Point mutations in a minibinder against an AraC effector-binding domain

The target, an AraC effector-binding domain-containing protein from Pararobbsia: MDAQHAFELAPPRFEHGPERKIAGFGERYRHGAVEGIPGLWYRFAPLIGKVPHQAGSVTYGVCYGGDETSFDYLAGVEVSSHVGLDETFRTVTLPATEYAVFTHRGHVSGIHQTFEMIWGRWLPESGRQFAQSPMFERYGEAFDPATSSGDVEIWCPLQT

The starting 66-residue minibinder: QRFSDRDLSYAVLGQVLALAIRKNGLDDLSEEEMQELAEDFEYAVENFDSLEEILDYMKEKIEELR

Co-folded model of the target and the binder:
């Protein structure tokens, strides 16, 4: 049984997202060498709810700053201000711009197929291009970590 | 494509596992325990081909901490 038979990606919604200030723990990773990202998250997770000026409880996985070799990743939460953050924090600003927002539904083990469908099918058929600003995953209250299932939003910035 | 599907998938798994850790009341892990989970993840990616297998292995390791 192939994954296409059991899995389907809903069409995206288009949203002018607000500017967001994200603060958390970040590192730069070489492409294909990202085994350290879970550890970054393990170190950050105890701070969720306790970050100075934290706005809400939604977590963000932010990919930015990419080149041919490597990219920056930030495990974080939204903050209303960067004031009071010690030197262990990194920050990134998610610009106020148009996004294609894809919702992965179901168990996260299928997330690879969601990404394949975005780049391999939706993007080529859309007539659009993605912008160079940050791409991010957003987890709200709809996702249930106990079952590893629910809605995961993937925010892809669009060229305008 | 600025970020590979594999790299993005591993980032998603990292966040999911962190949320699972918090849901299980393990938000006070020692540095040693965090390092053990990081090594467990490196083992899992070397030895399993699917995200489901990696996730199942890691969830078992998380449960073993409590």
């Amino acid at each position: 049984m192939d994954a296409q038979h059991a899995f389907e990606l809903a069409p995206p919604r288009f949203e002018h997202g607000p500017e967001r200030k994200i603060a958390g723990f970040g590192e730069r990773y070489r492409h294909g060498a990202v085994e350290g990202i879970p550890g970054l998250w393990y170190r950050f997770a105890p701070l969720i709810g306790k970050v100075p000026h934290q706005a809400g409880s939604v977590t963000y996985g932010v990919c930015y700053g990419g080149d041919e070799t490597s990219f920056d990743y930030l495990a974080g939460v939204e903050v209303s201000s960067h004031v009071g953050l010690d030197e262990t924090f990194r920050t990134v600003t998610l610009p106020a711009t148009e996004y294609a927002v894809f919702t992965h539904r179901g168990h996260v083990s299928g997330i690879h197929q969601t990404f394949e469908m975005i780049w391999g099918r939706w993007l080529p058929e859309s007539g659009r291009q993605f912008a160079q600003s940050p791409m991010f995953e957003r987890y709200g209250e709809a996702f249930d970590p106990a079952t590893s299932s629910g809605d995961v939003e993937i925010w892809c910035p669009l060229q305008t | 494509q600025r970020f590979s599907d594999r790299d993005l998938s591993y980032a998603v798994l990292g966040q999911v596992l962190a949320l699972a850790i918090r849901k299980n009341g393990l938000d006070d892990l020692s540095e040693e325990e965090m390092q053990e989970l990081a090594e467990d993840f490196e083992y899992a990616v070397e030895n399993f081909d699917s995200l489901e297998e990696i996730l199942d292995y890691m969830k078992e390791k998380i449960e073993e901490l409590r």

The site ran from target residues C63, F71 and M135, past W41 and Y139, to the loop holding F143, P145 and S148. Target helices flanked it, with I37, P38 and Y42 on one side and V108, F115 and W119 on the other. The binder laid its first helix along this surface, with smaller contributions from its second and third.

All structures and binding effects here were computed, and none was measured. Each candidate was a mutation of the baseline, meaning the best design up to that point.

When L13I was introduced into the starting binder, predicted binding declined. Neither leucine nor isoleucine at this first-helix position kept up a contact with the target, so the interface offers little explanation. Isoleucine branches at its beta carbon and suits helices less well, so the cost may have arisen within the binder.

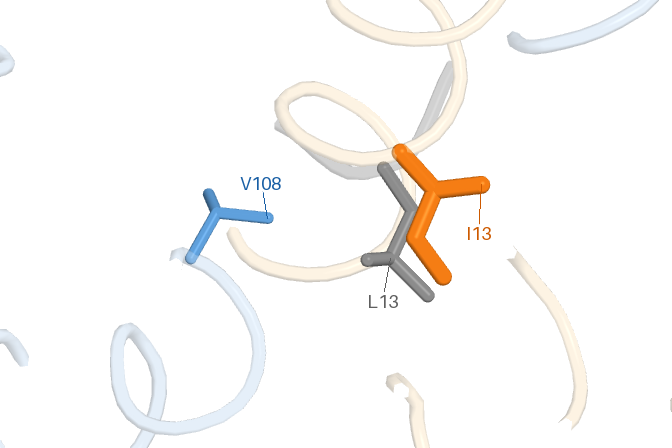
Binder mutation L13I near target V108, with the old side chain in gray, the new one in orange and the target in blue. These views use one predicted model apiece and draw its polar contacts as dashes; the text goes by what most predictions agree on, which may be fewer bonds.

Carrying G14L, the binder formed a much weaker predicted interaction than the baseline. The glycine, in the first helix, had only grazed target P38 and W41. Leucine pressed against target I37 and P38, while binder A11 lost target I37 and binder V16 lost target Y139. The helix probably passed too close to the target here to take a large side chain without shifting.

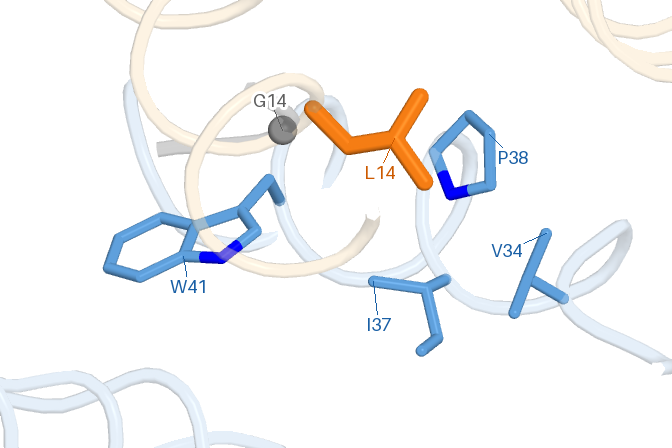
Binder mutation G14L with target V34, I37, P38 and W41.

L55I, in the binder's third helix, was expected to lower affinity. Leucine had lightly brushed target H107, V108 and S148, and isoleucine was just as marginal against V108, S109 and S148. Those contacts hardly account for the decline, though leucine's shape may have mattered for the binder's own packing.

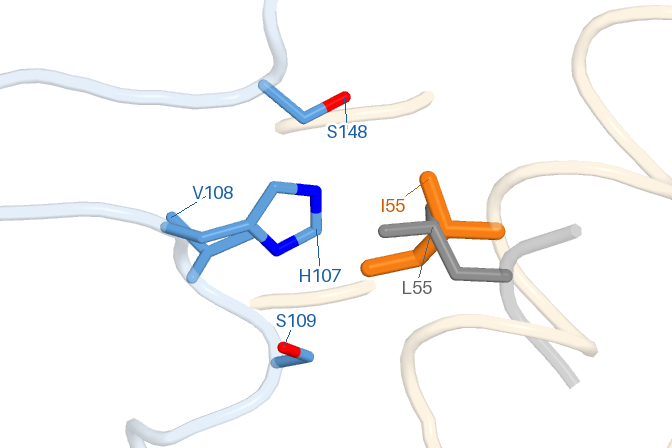
Binder mutation L55I with target H107, V108, S109 and S148.

With G14P in the baseline, modelled binding fell sharply. Proline lay against target I37, P38 and W41, where glycine had made almost no contact, and binder Y10 lost target V34. Proline also removes a backbone hydrogen bond and tends to bend a helix. Together with the leucine result, this suggested that position 14 had little room to fill.

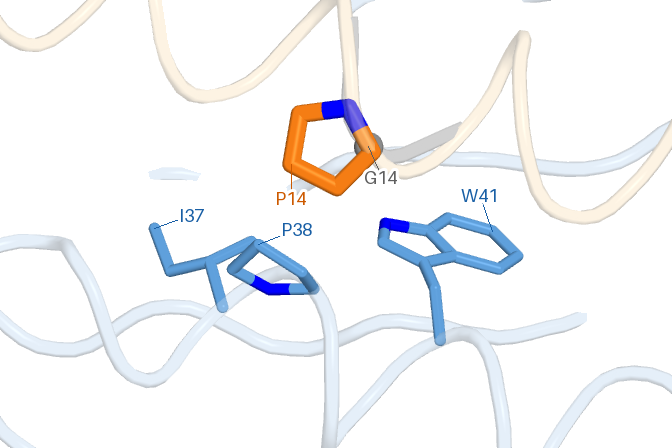
Binder mutation G14P with target I37, P38 and W41.

The V16L candidate had a far weaker predicted interaction than the baseline. Valine in the first helix had nestled among target V108, Y139 and F143. Leucine kept V108 and F143 but traded Y139 for S148. Both residues are hydrophobic, so the likely problem was the extra length in a confined space.

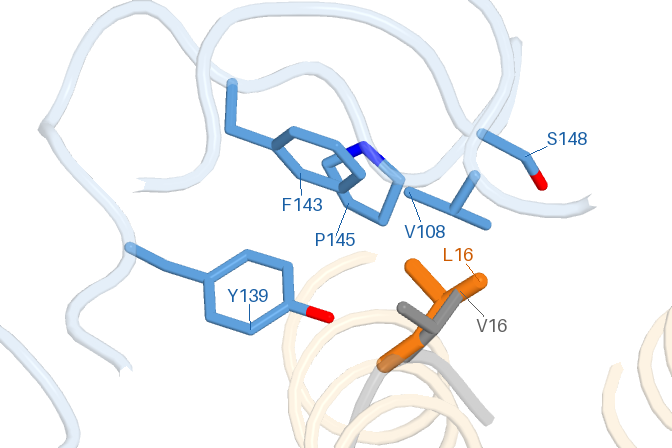
Binder mutation V16L with target V108, Y139, F143, P145 and S148.

L51V was expected to cut affinity heavily. This third-helix residue rested against target S109 both before and after, so the contacts leave the loss unexplained. The shorter, beta-branched valine may have supported the helix bundle less well.

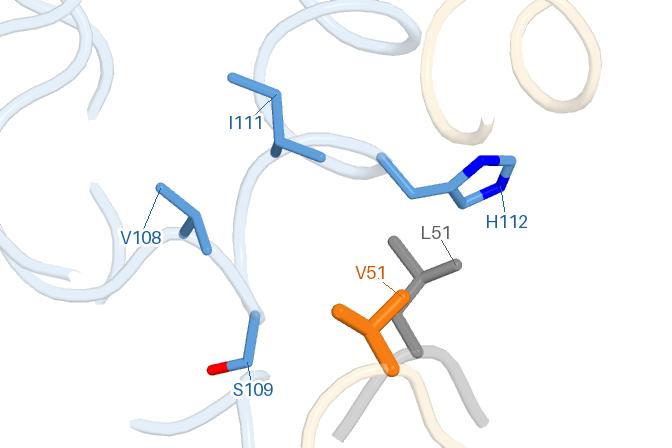
Binder mutation L51V with target V108, S109, I111 and H112.

When A20Y went into the binder, predicted binding improved. Alanine, late in the first helix, had scarcely reached target P145. Tyrosine lay against both P145 and A146, although binder L19 lost target Y139. Aromatic rings sit well against proline, and covering more of this target loop plausibly gave the gain. The A20Y design became the baseline.

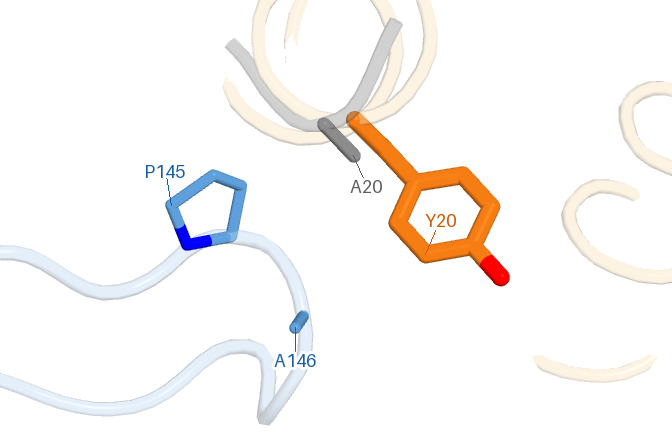
Binder mutation A20Y with target P145 and A146.

Carrying D5S, the binder roughly matched the new baseline in predicted binding. Aspartate at the start of the first helix had touched target H112, F115 and E116, putting its negative charge near that of E116. Serine removed this repulsion and hydrogen bonded to the side chain and backbone of E116, but gave up F115. The gains and losses may have cancelled, and D5 stayed.

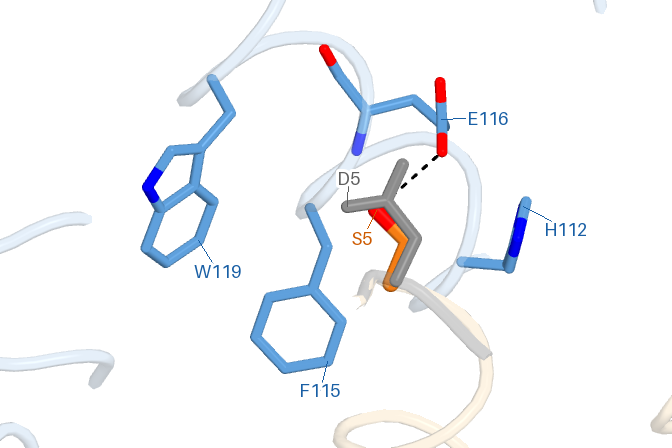
Binder mutation D5S with target H112, F115, E116 and W119.

D7L was expected to reduce affinity severely. This first-helix aspartate had hydrogen bonded to the backbone of target G32 while touching H31, V34 and F71. Leucine kept V34 and F71 and added C63, but lost H31 and could not make the hydrogen bond. Binder L8, A11 and V12 also lost target M135, I37 and E137, respectively. The polar anchor apparently helped seat the helix in a way that hydrophobic contact could not replace.

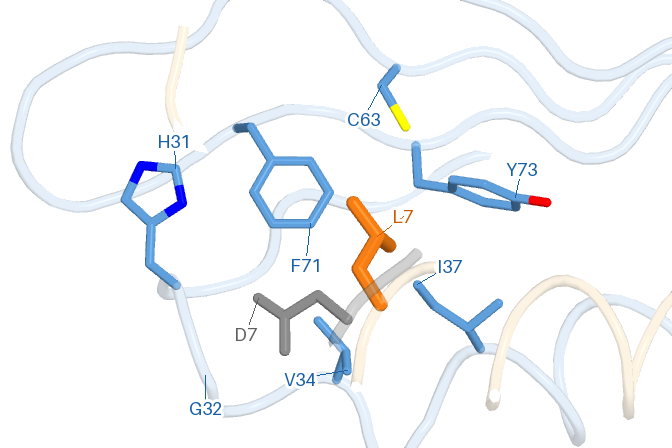
Binder mutation D7L with target H31, G32, V34, C63 and F71.

When F3I was introduced, predicted binding held about steady. Phenylalanine in the binder's N-terminal loop had covered target C63, F71 and M135, and isoleucine retained C63 and F71. This patch seemed to need no aromatic ring so long as it had a hydrophobic partner. The baseline kept F3.

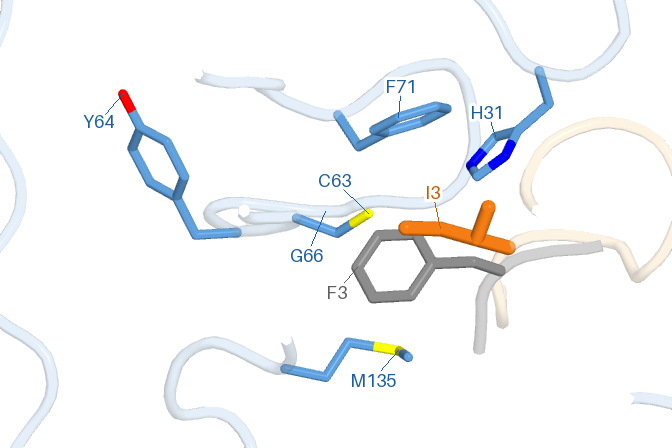
Binder mutation F3I with target C63, F71 and M135.

Carrying Q15A, the binder formed a stronger predicted interaction than the baseline. Glutamine, midway along the first helix, had sat against target W41 and Y139 and hydrogen bonded to T59. Alanine lost that bond but kept both aromatic neighbours. Binder L19 picked up target Y139 and F143, while a few other contacts dropped away, including that of binder Y20 with target P145.

A small, helix-friendly residue may have let the helix settle better, without the cost of stripping water from a polar amide. The mutation was kept, making Q15A/A20Y the baseline.

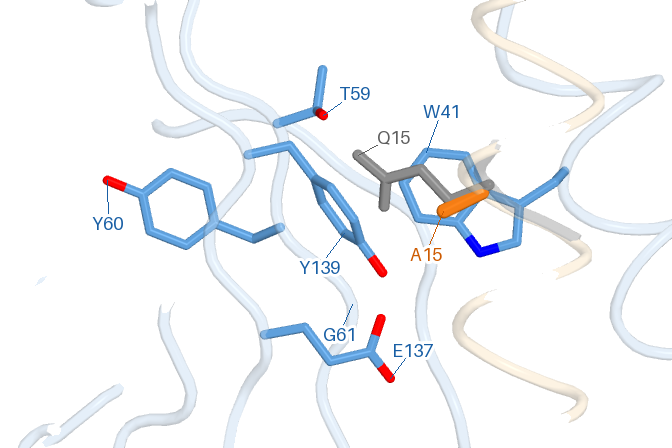
Binder mutation Q15A with target W41, T59, E137 and Y139.

F3Y was expected to leave affinity essentially intact. Tyrosine preserved the phenylalanine's contacts with target C63, F71 and M135 and added a hydrogen bond to the backbone of target Y64. That bond may have done little more than replace one to water. Like isoleucine, tyrosine was tolerated here but not carried forward.

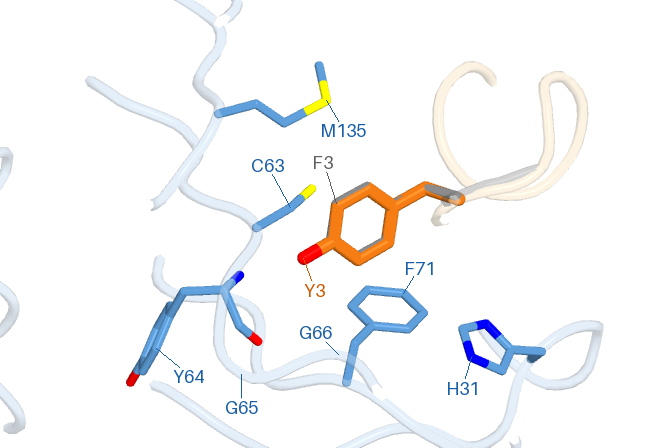
Binder mutation F3Y with target C63, Y64, F71 and M135.

With V16A in the binder, modelled binding stayed about level. In this baseline valine touched target V108, F143 and S148. Alanine reached only V108, while binder V12 gained contact with that same residue, perhaps compensating. Set beside V16L, which was tried on the starting design, this suggested that the position tolerated shrinking much better than growing. V16 remained.

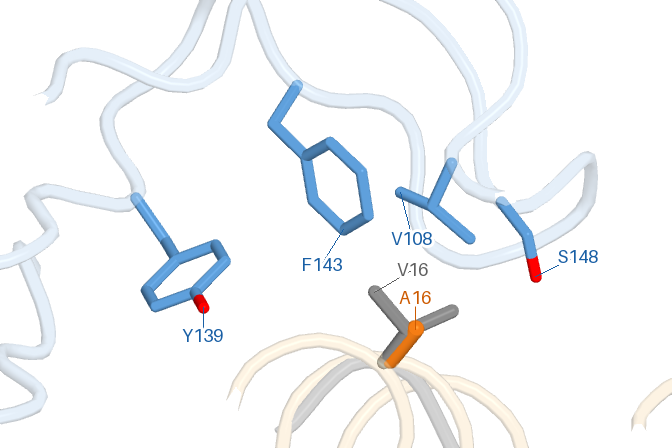
Binder mutation V16A with target V108, Y139, F143 and S148.

The R2P candidate was about equal to the baseline in predicted binding. Arginine had leaned on target W119, whereas proline only skimmed W119 and H31. The arginine contact seemed to contribute little, and a terminal loop usually accepts proline more easily than the middle of a helix does. The mutation was not retained.

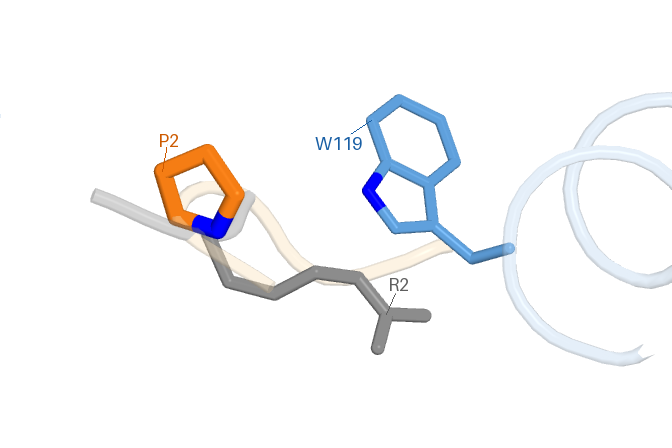
Binder mutation R2P with target W119.

L55R was expected to weaken affinity. Leucine had made only glancing contact with target H107, V108 and S109. Arginine lay against H107 and hydrogen bonded to it and to target S148, but binder K59 lost its own bond to S148. Since isoleucine had also fared worse here, leucine may have had a packing role within the binder that new polar contacts could not make up for.

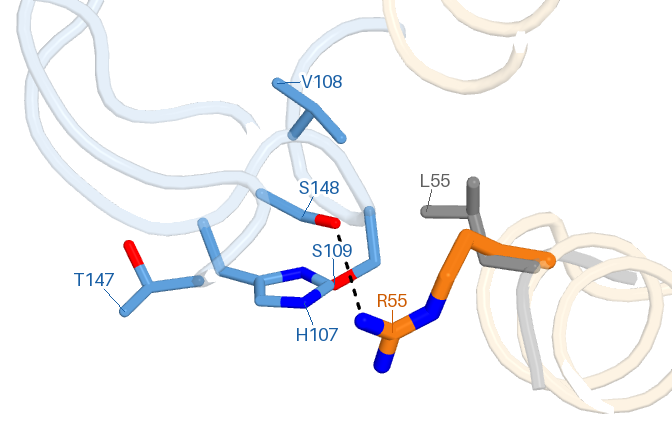
Binder mutation L55R with target H107, V108, S109 and S148.

When A11M was introduced, predicted binding declined. Alanine in the first helix had fitted against target I37 and Y73, and methionine extended to C63 and F71 as well. Binder D5 lost target F115 and E116, while binder R2 formed a salt bridge with E116. This rearrangement suggested that the longer side chain had nudged the start of the helix out of place.

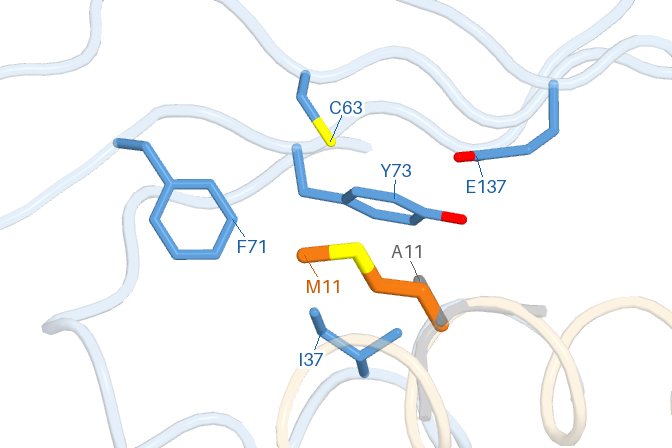
Binder mutation A11M with target I37, C63, F71 and Y73.

Carrying E52D, the binder formed a predicted interaction comparable to the baseline's. Both acidic side chains rested against target S109 from the third helix. Their length seemed unimportant for this peripheral contact, and E52 stayed.

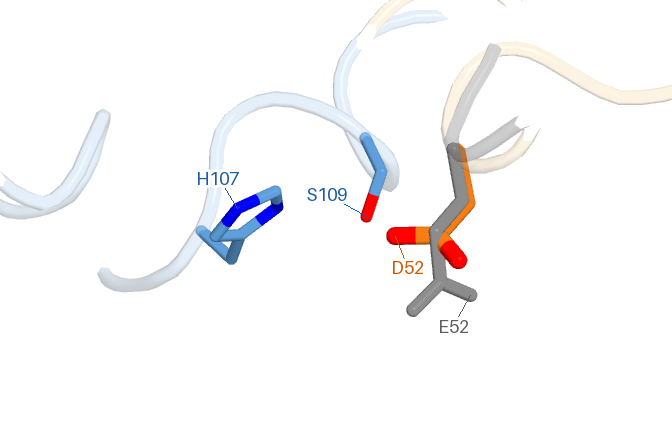
Binder mutation E52D with target H107 and S109.

The best design overall was Q15A/A20Y, with a confidently modelled interface and much better predicted binding than the start: QRFSDRDLSYAVLGAVLALYIRKNGLDDLSEEEMQELAEDFEYAVENFDSLEEILDYMKEKIEELR

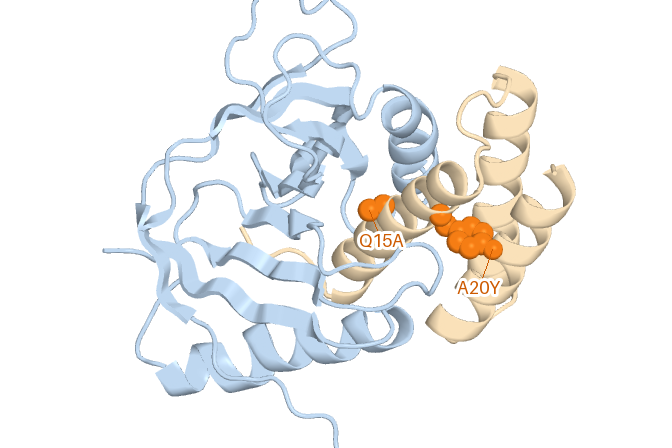
The final complex, with the target in pale blue, the binder in pale orange and the Q15A/A20Y side chains as orange spheres.

For this target, the predictions favored a closely seated first helix with small residues along its contact face. That meant glycine at binder position 14 beside target P38 and W41, alanine at 11 against I37 and Y73, alanine at 15 against W41 and Y139, and valine or alanine at 16 by V108. Extra bulk paid off farther along, with tyrosine at 20 by the target's P145 and A146 loop. At the other end, the models favored aspartate at 7 bonded to the backbone of target G32, and accepted phenylalanine, tyrosine or isoleucine at 3 over C63 and F71.

Binder L8, V12 and L19 supplied further hydrophobic contact, and binder R6 formed a salt bridge with target E35, but none of these was mutated, so their importance was untested. Positions 2, 5 and 52 tolerated the substitutions tried. The predictions argued against enlarging 11, 14 or 16, putting proline at 14, trading the polar anchor at 7 for a hydrophobic residue, and replacing the leucines at 13, 51 and 55, even though those leucines had little or no contact with the target.